# An antibody Fv against a Myxococcota lipoprotein

The surface our binder covers has two parts: a flexible-looking, largely hydrophobic N-terminal stretch, and helices that mix nonpolar patches with charged side chains. They belong to a lipoprotein from Myxococcota, possibly just one domain of it.

Here is the target: MKLGLFVLLVACGGKQTTSPTSGSDDPPGPVKDTRTELEKRRDVACEAVGKKLTACALDDAKKDLAAGKVTQKEFDLNTTSDVLAKHTAEWMKVCGDYGSSRRVRVLEVCVKEETECGPLGDCLTHLNDKPGN

And here is our starting Fv: VH: EVQLQESGPSLVKPSQTLSLTCSVTGDSDKYDDWSWIRKFPGNKLEYMGYITYIGITNYHPSLKSRISITRDTSKNQYYLQLNSVTTEDTATYYCARYSLDYWGQGTSVTVSS VL: DIVLTQSPATLSVTPGDSVSLSCRASQSVGLYLHWYQQKSHESPRLLIKYADLLESGIPSRFSGSGSGTDFTLSINSVETEDFGMYFCQQSKDLPLTFGGGTKLEIK

Structure prediction before any mutation:
Amino acid sequence: MKLGLFVLLVACGGKQTTSPTSGSDDPPGPVKDTRTELEKRRDVACEAVGKKLTACALDDAKKDLAAGKVTQKEFDLNTTSDVLAKHTAEWMKVCGDYGSSRRVRVLEVCVKEETECGPLGDCLTHLNDKPGN
Amino acid sequence: EVQLQESGPSLVKPSQTLSLTCSVTGDSDKYDDWSWIRKFPGNKLEYMGYITYIGITNYHPSLKSRISITRDTSKNQYYLQLNSVTTEDTATYYCARYSLDYWGQGTSVTVSS
Amino acid sequence: DIVLTQSPATLSVTPGDSVSLSCRASQSVGLYLHWYQQKSHESPRLLIKYADLLESGIPSRFSGSGSGTDFTLSINSVETEDFGMYFCQQSKDLPLTFGGGTKLEIK
Repeated sequence: MKLGLFVLLVACGGKQTTSPTSGSDDPPGPVKDTRTELEKRRDVACEAVGKKLTACALDDAKKDLAAGKVTQKEFDLNTTSDVLAKHTAEWMKVCGDYGSSRRVRVLEVCVKEETECGPLGDCLTHLNDKPGN
Repeated sequence: EVQLQESGPSLVKPSQTLSLTCSVTGDSDKYDDWSWIRKFPGNKLEYMGYITYIGITNYHPSLKSRISITRDTSKNQYYLQLNSVTTEDTATYYCARYSLDYWGQGTSVTVSS
Repeated sequence: DIVLTQSPATLSVTPGDSVSLSCRASQSVGLYLHWYQQKSHESPRLLIKYADLLESGIPSRFSGSGSGTDFTLSINSVETEDFGMYFCQQSKDLPLTFGGGTKLEIK
């Protein structure tokens, strides 16, 4: 996922389901988490992958700037904190829909085993493998 | 240089599925992301959606119930599928690199009985 | 949706004239406004990115200006190869939107 020259394809300012989570009265237990154990693993792995993907996209933008492929003005516009946050948020929307143990395992293995951006991306292509294999 | 070429039928009947292929050649980066855009009669352009190199898609909200963008990385091909078409889907369809700096030649599609 | 309104719809000129094409956004797009050319039977070609950055390989007679809601594409001394459609496009908000175009035609 590149930061893109022109495109902020995150649904910013559109319909959103932001709800502050707040504690109720007391002392009951903690806020009830209704996610399955697989969903909890998915969400942890999704966040870790998302941060790495955005860091990788930023590194690519830095390489393009250093190579003279983009101007400083273009680079600055594509690497604002808002743009970087939207990049991660777009991943989290998609990643949050993964529901199979195989896809969660792919996320976990890729984020743990791949330290370089190219290999991480290649590893993540396995999210699209046919389920029957 | 990157070259893109759309292919597929020029005529589709209402209620059928429109299927198009974008073939990418030249010096593309395997980590590039790809878009579909259409131009209606009267020169109105609509951004339809994109697919990333890892297979993540994002679609225009008005289309997301009937659009699908897929790929075959071994062929460097990207596919548009639009279900349940009507005459309002008559347009020239383009594929483009995500940054919209390289566009295909476009393919004209008419939806008609 | 951010609506981009281009004017005039058609601009008839003689080669050698200097012209300006307008694009107005329904709300601020900052600098996230880009210009494309589309000649007959061709695909769109990127001319100007981020309001005023000339794309590599585009002749210097093309320039862009503006920010926020009001943008201008200028062509200094129009050449015969410049006739065709011109579109603005915003990348500030989803969905990405294009203007309705300005046709530049020979008088």

Every structure is a model, and computation alone decides whether a mutation helps, hurts or leaves binding unchanged. Binder residues carry HC or LC, for heavy or light chain, and are numbered sequentially along each; unprefixed residues are the target's. Each candidate is built on and compared with the reference, our best design so far.

## HC p.Tyr98Val / LC p.Lys49Met

We begin with HC Tyr98, in CDR-H3, which rests against Gly4 and Val7 and hydrogen-bonds to the Val7 backbone. Framework residue LC Lys49 touches Leu5 and forms a salt bridge with Glu74.

Predicted affinity is far lower, and no reliable pose emerges. Neither replacement can make those polar bonds, which may explain it.

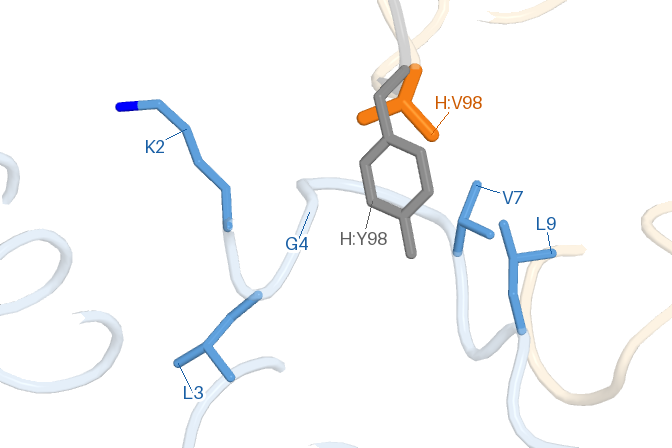
HC p.Tyr98Val near Gly4 and Val7, overlaid on the reference pose, with the old side chain gray, the new orange and target residues blue. Each close-up shows one of several predicted models, with close polar atoms joined by dashes; the discussion ignores those that don't recur across predictions.

## LC p.Leu31Ile/p.Tyr50Arg

Both original residues lean on Leu77. LC Tyr50, in CDR-L2, also contacts Leu5 and Glu74, hydrogen-bonding to Asn78 and the Leu5 backbone.

Computed binding goes down sharply, leaving no trustworthy pose. Perhaps a charged arginine suits these leucines poorly, though the isoleucine may contribute.

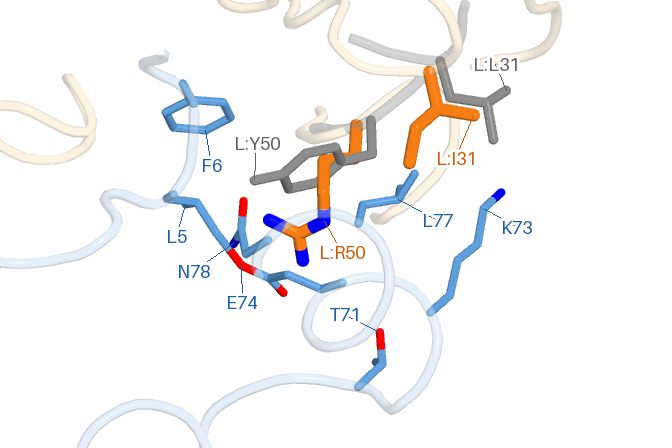
LC p.Leu31Ile/p.Tyr50Arg overlaid on the reference pose near Leu5, Glu74 and Leu77.

## LC p.Leu31Glu/p.Leu53Lys

LC Leu31 covers Leu77, while LC Leu53 lies along Lys73 and Glu74.

The modelled interaction gets much weaker, and the placement is uncertain. Both mutations put charge where a leucine was packing, plausibly at a cost in shedding water.

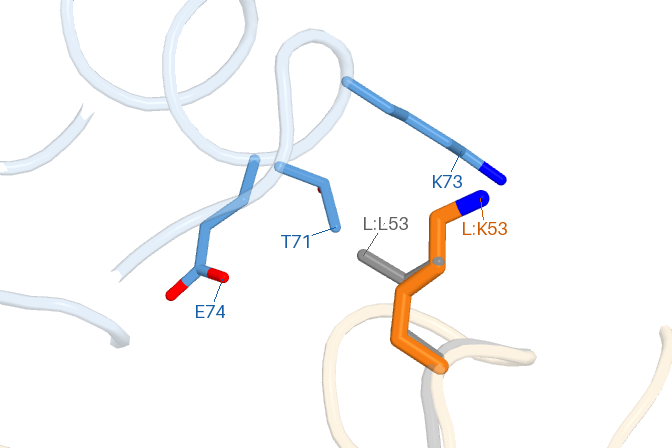
LC p.Leu53Lys overlaid on the reference pose beside Lys73 and Glu74.

## HC p.Ile56Glu / LC p.Leu94Asn

HC Ile56, in CDR-H2, sits on Trp91 and Val94. LC Leu94, in CDR-L3, meets Leu8 and Val10.

This candidate is predicted to bind far more weakly, with no dependable structure. Polar groups probably make poor partners for these greasy patches.

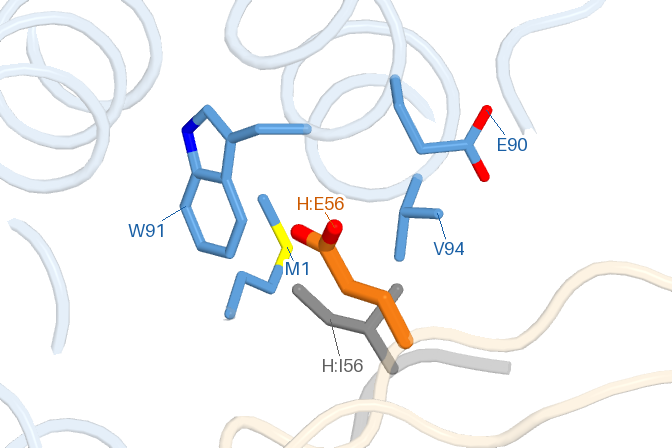
HC p.Ile56Glu overlaid on the reference pose near Trp91 and Val94.

## HC p.Tyr98Met / LC p.Lys92Val

We return to HC Tyr98, against Gly4 and Val7, and pair it with LC Lys92, which only grazes Lys86.

Predicted affinity is higher, and this becomes the reference. HC Met98 settles on Leu5 and Phe6, and LC Val92 on Leu8 and Leu9. Nonpolar packing along the N-terminal stretch likely helps, but we cannot divide the credit.

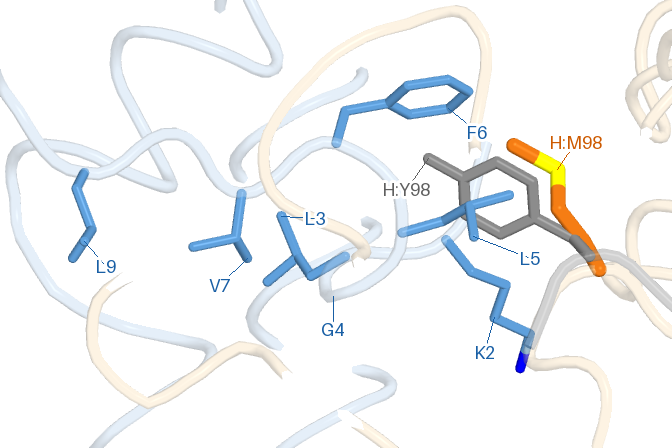
HC p.Tyr98Met with Leu5, Phe6 and Val7.

## HC p.Asp29Asn / LC p.Val92Lys

HC Asp29, in CDR-H1, pairs its charge with Lys2. LC Val92 contacts Leu8 and Leu9.

Computed binding goes down. The pose moves, HC Asn29 finds no lasting partner, and LC Lys92 sits near the equally positive Lys86. The lost salt bridge, lost packing and repulsion could all matter.

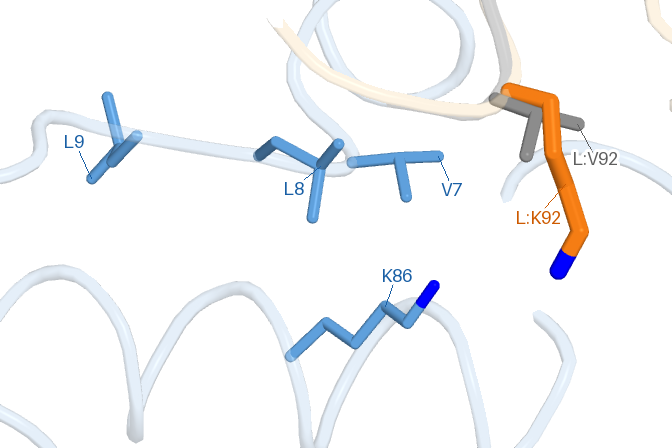
LC p.Val92Lys with Leu8, Leu9 and Lys86.

## HC p.Asp33Gly / LC p.Tyr32Trp

HC Asp33 hydrogen-bonds to the Lys2 backbone. LC Tyr32 bonds to the Leu77 backbone and touches Leu9 and Leu77.

Here predicted affinity is much lower. In a shifted pose, HC Gly33 loses contact, LC Trp32 lies on Val83, and the bridge from HC Asp32 to Lys2 disappears. The new packing apparently cannot replace those polar anchors.

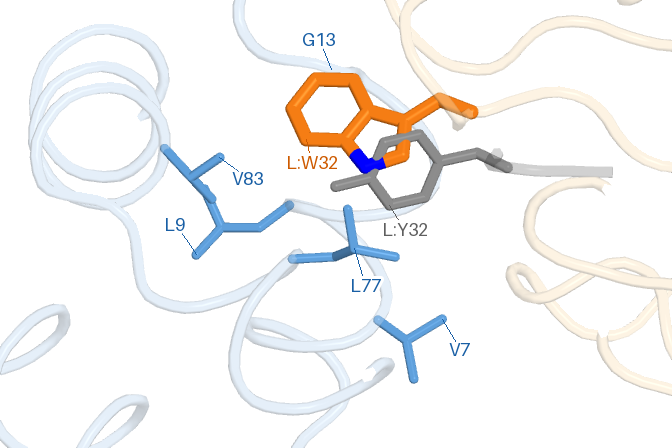
LC p.Tyr32Trp with Leu9, Leu77 and Val83.

## HC p.Ile54Gln / LC p.Tyr50Asn

HC Ile54 nestles against Leu53 and Leu124, its backbone bonded to Asn128. LC Tyr50 lies over Glu74 and Leu77 and bonds to Asn78.

The modelled interaction gets far weaker, with no credible pose. Amides presumably cover the target's leucines less well.

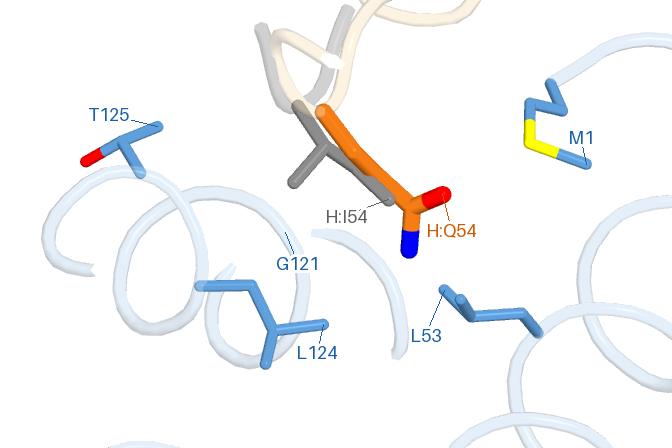
HC p.Ile54Gln overlaid on the reference pose near Leu53 and Leu124.

## HC p.Asp33Phe / LC p.Val92Gly

Again we take HC Asp33, bonded to the Lys2 backbone, now with LC Val92, on Leu8 and Leu9.

The result is predicted to bind more weakly. The binder shifts: HC Phe33 reaches Leu3, LC Gly92 just brushes Cys12 and Gly13, and HC Asp32 lets go of Lys2. Loosening both holds on the N-terminal stretch is a likely cause.

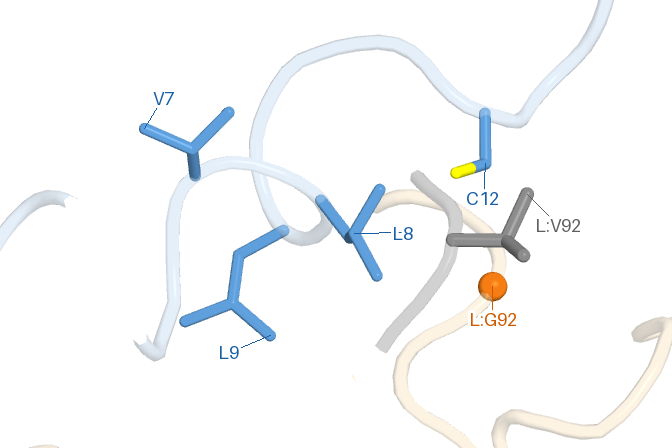
LC p.Val92Gly with Leu8, Leu9 and Cys12.

## HC p.Thr52Ile / LC p.Asp52Tyr

HC Thr52 touches Met1, and LC Asp52 makes a salt bridge with Lys73.

With this pair, computed binding goes down. HC Ile52 still meets Met1, but LC Tyr52 only skims Lys73 and Leu77. The missing charge pair is the simplest explanation.

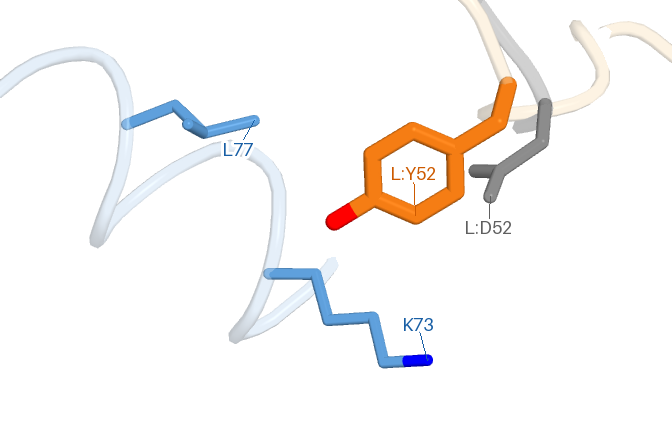
LC p.Asp52Tyr with Lys73 and Leu77.

## HC p.Tyr31Arg/p.Ile56Val

HC Tyr31, in CDR-H1, rests on Gly118 and bonds to its backbone. HC Ile56 spans Trp91 and Val94.

The modelled interaction gets stronger, so we carry both mutations forward as the reference. HC Arg31 forms a salt bridge with Asp60, while HC Val56 keeps the Val94 contact. The new charge pair is an appealing reason, though it is not tested alone.

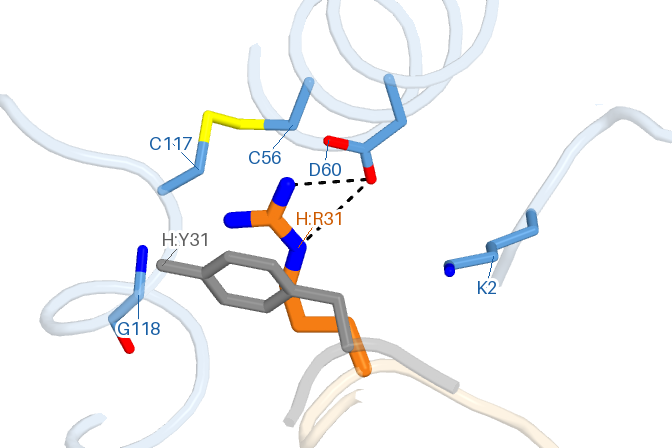
HC p.Tyr31Arg with Asp60 and Gly118.

## LC p.Asp93Glu/p.Leu94Asp

In this reference, neither of these CDR-L3 residues has a stable target contact.

Predicted affinity is far lower, and no convincing pose is found. The contacts do not explain this.

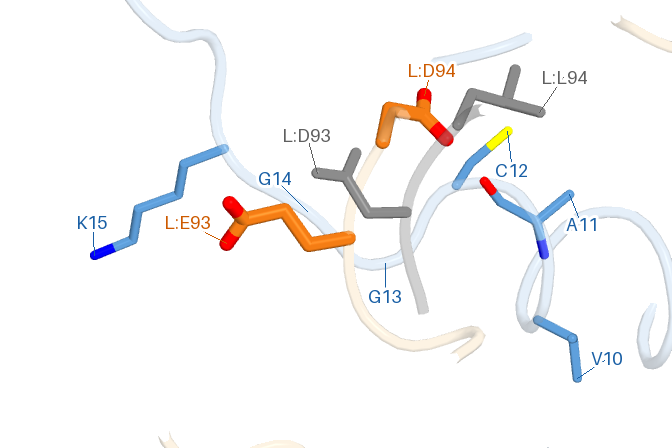
LC p.Asp93Glu/p.Leu94Asp near Val10, Ala11 and Lys15.

## HC p.Asp33His / LC p.Leu94Asp

HC Asp33 holds the Lys2 backbone, while LC Leu94 has no regular partner.

Computed binding goes down. HC His33 makes no persistent contact, and LC Asp94 touches Ala11 but approaches Glu90. Both the lost hydrogen bond and acid-to-acid repulsion may count.

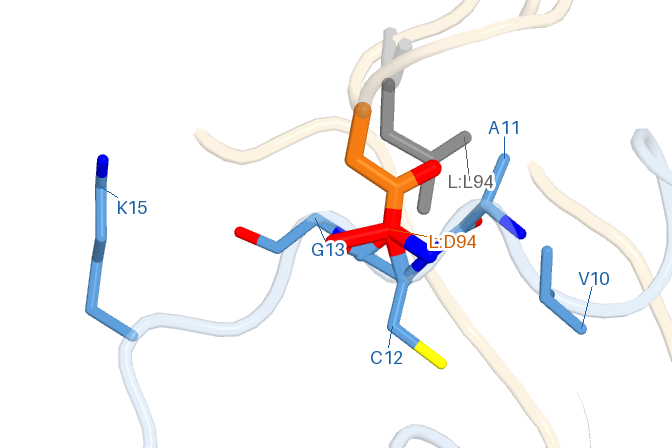
LC p.Leu94Asp with Val10, Ala11 and Cys12.

## HC p.Asp33His / LC p.Asp93Glu

The same Lys2-bonded HC Asp33 now changes alongside LC Asp93, which lacks a consistent contact.

The modelled interaction gets weaker. HC His33 rests on Met1, LC Glu93 grazes Leu9, and HC Lys30 loses its bridge to Asp122. Every replacement of HC Asp33 has accompanied a decline, suggesting its hydrogen bond matters, though another mutation always comes along.

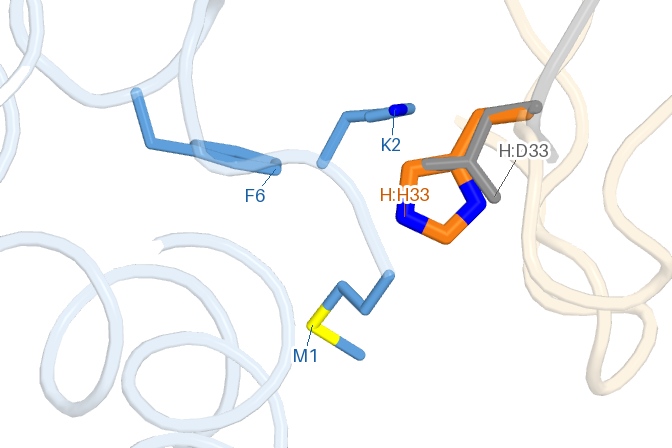
HC p.Asp33His with Met1, Lys2 and Phe6.

## HC p.Met98Gly/p.Ser99Asn

In CDR-H3, HC Met98 contacts Phe6 and HC Ser99 contacts Leu5.

Predicted affinity is about the same, and the reference stays. HC Asn99 keeps Leu5, while HC Gly98 scarcely reaches Phe6. A large side chain at HC 98 therefore seems dispensable here, which cautions against crediting the methionine's packing for the earlier gain.

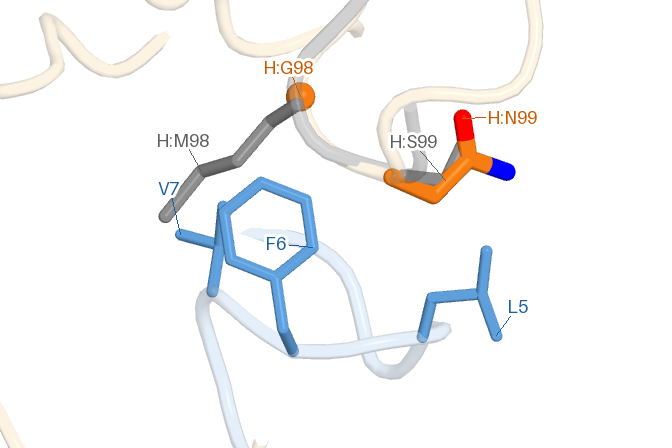
HC p.Met98Gly/p.Ser99Asn with Leu5, Phe6 and Val7.

## HC p.Tyr59Arg / LC p.Tyr50Leu

HC Tyr59 has no settled contact. LC Tyr50 lies against Leu5, Glu74, Leu77 and Asn78, hydrogen-bonding to Asn78 and the Gly4 and Leu5 backbones.

Computed binding is essentially unchanged, so we keep the reference. HC Arg59 stays unengaged, and LC Leu50 covers Glu74 and Leu77 without those bonds. Set beside arginine and asparagine, this suggests nonpolar bulk matters more here than the hydroxyl.

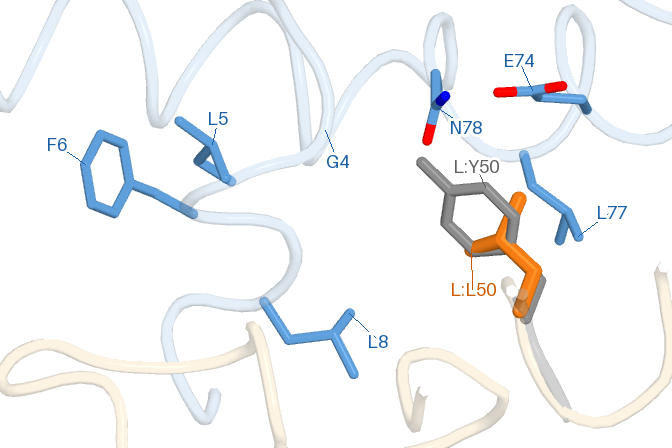
LC p.Tyr50Leu with Glu74, Leu77 and Asn78.

## What this target wants

Our best design carries HC p.Tyr31Arg/p.Ile56Val/p.Tyr98Met and LC p.Lys92Val. It is predicted to bind much more tightly than the start, with moderate confidence in its interface.

Its sequence is: VH: EVQLQESGPSLVKPSQTLSLTCSVTGDSDKRDDWSWIRKFPGNKLEYMGYITYIGVTNYHPSLKSRISITRDTSKNQYYLQLNSVTTEDTATYYCARMSLDYWGQGTSVTVSS VL: DIVLTQSPATLSVTPGDSVSLSCRASQSVGLYLHWYQQKSHESPRLLIKYADLLESGIPSRFSGSGSGTDFTLSINSVETEDFGMYFCQQSVDLPLTFGGGTKLEIK

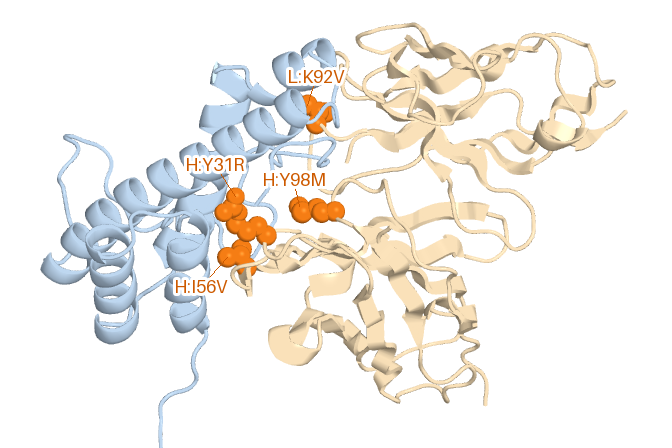
The final complex, with the target pale blue, the binder pale orange and side chains that differ from the start as orange spheres.

The predictions favor complementary charges. That means acidic HC Asp29 and HC Asp32 at Lys2, with HC Asp33 holding its backbone, and basic HC Lys30 and HC Arg31 at Asp122 and Asp60. Likewise, LC Lys49 faces Glu74 and LC Asp52 faces Lys73.

They also favor nonpolar cover: HC Ile54 on Trp91 and Leu124, HC Val56 on Val94, LC Leu53 along Lys73 and Glu74, and LC Leu31 plus a tyrosine or leucine at LC 50 on Leu77, whose backbone LC Tyr32 holds. At LC 92, valine fares better than lysine or glycine, although its contacts do not persist in the final model. HC 98 appears to tolerate a small residue.

Since the mutations come in pairs, these assignments remain inferences. Still, the models argue against breaking salt bridges, replacing HC Asp33, making LC 94 acidic, or putting polar side chains on the hydrophobic patches.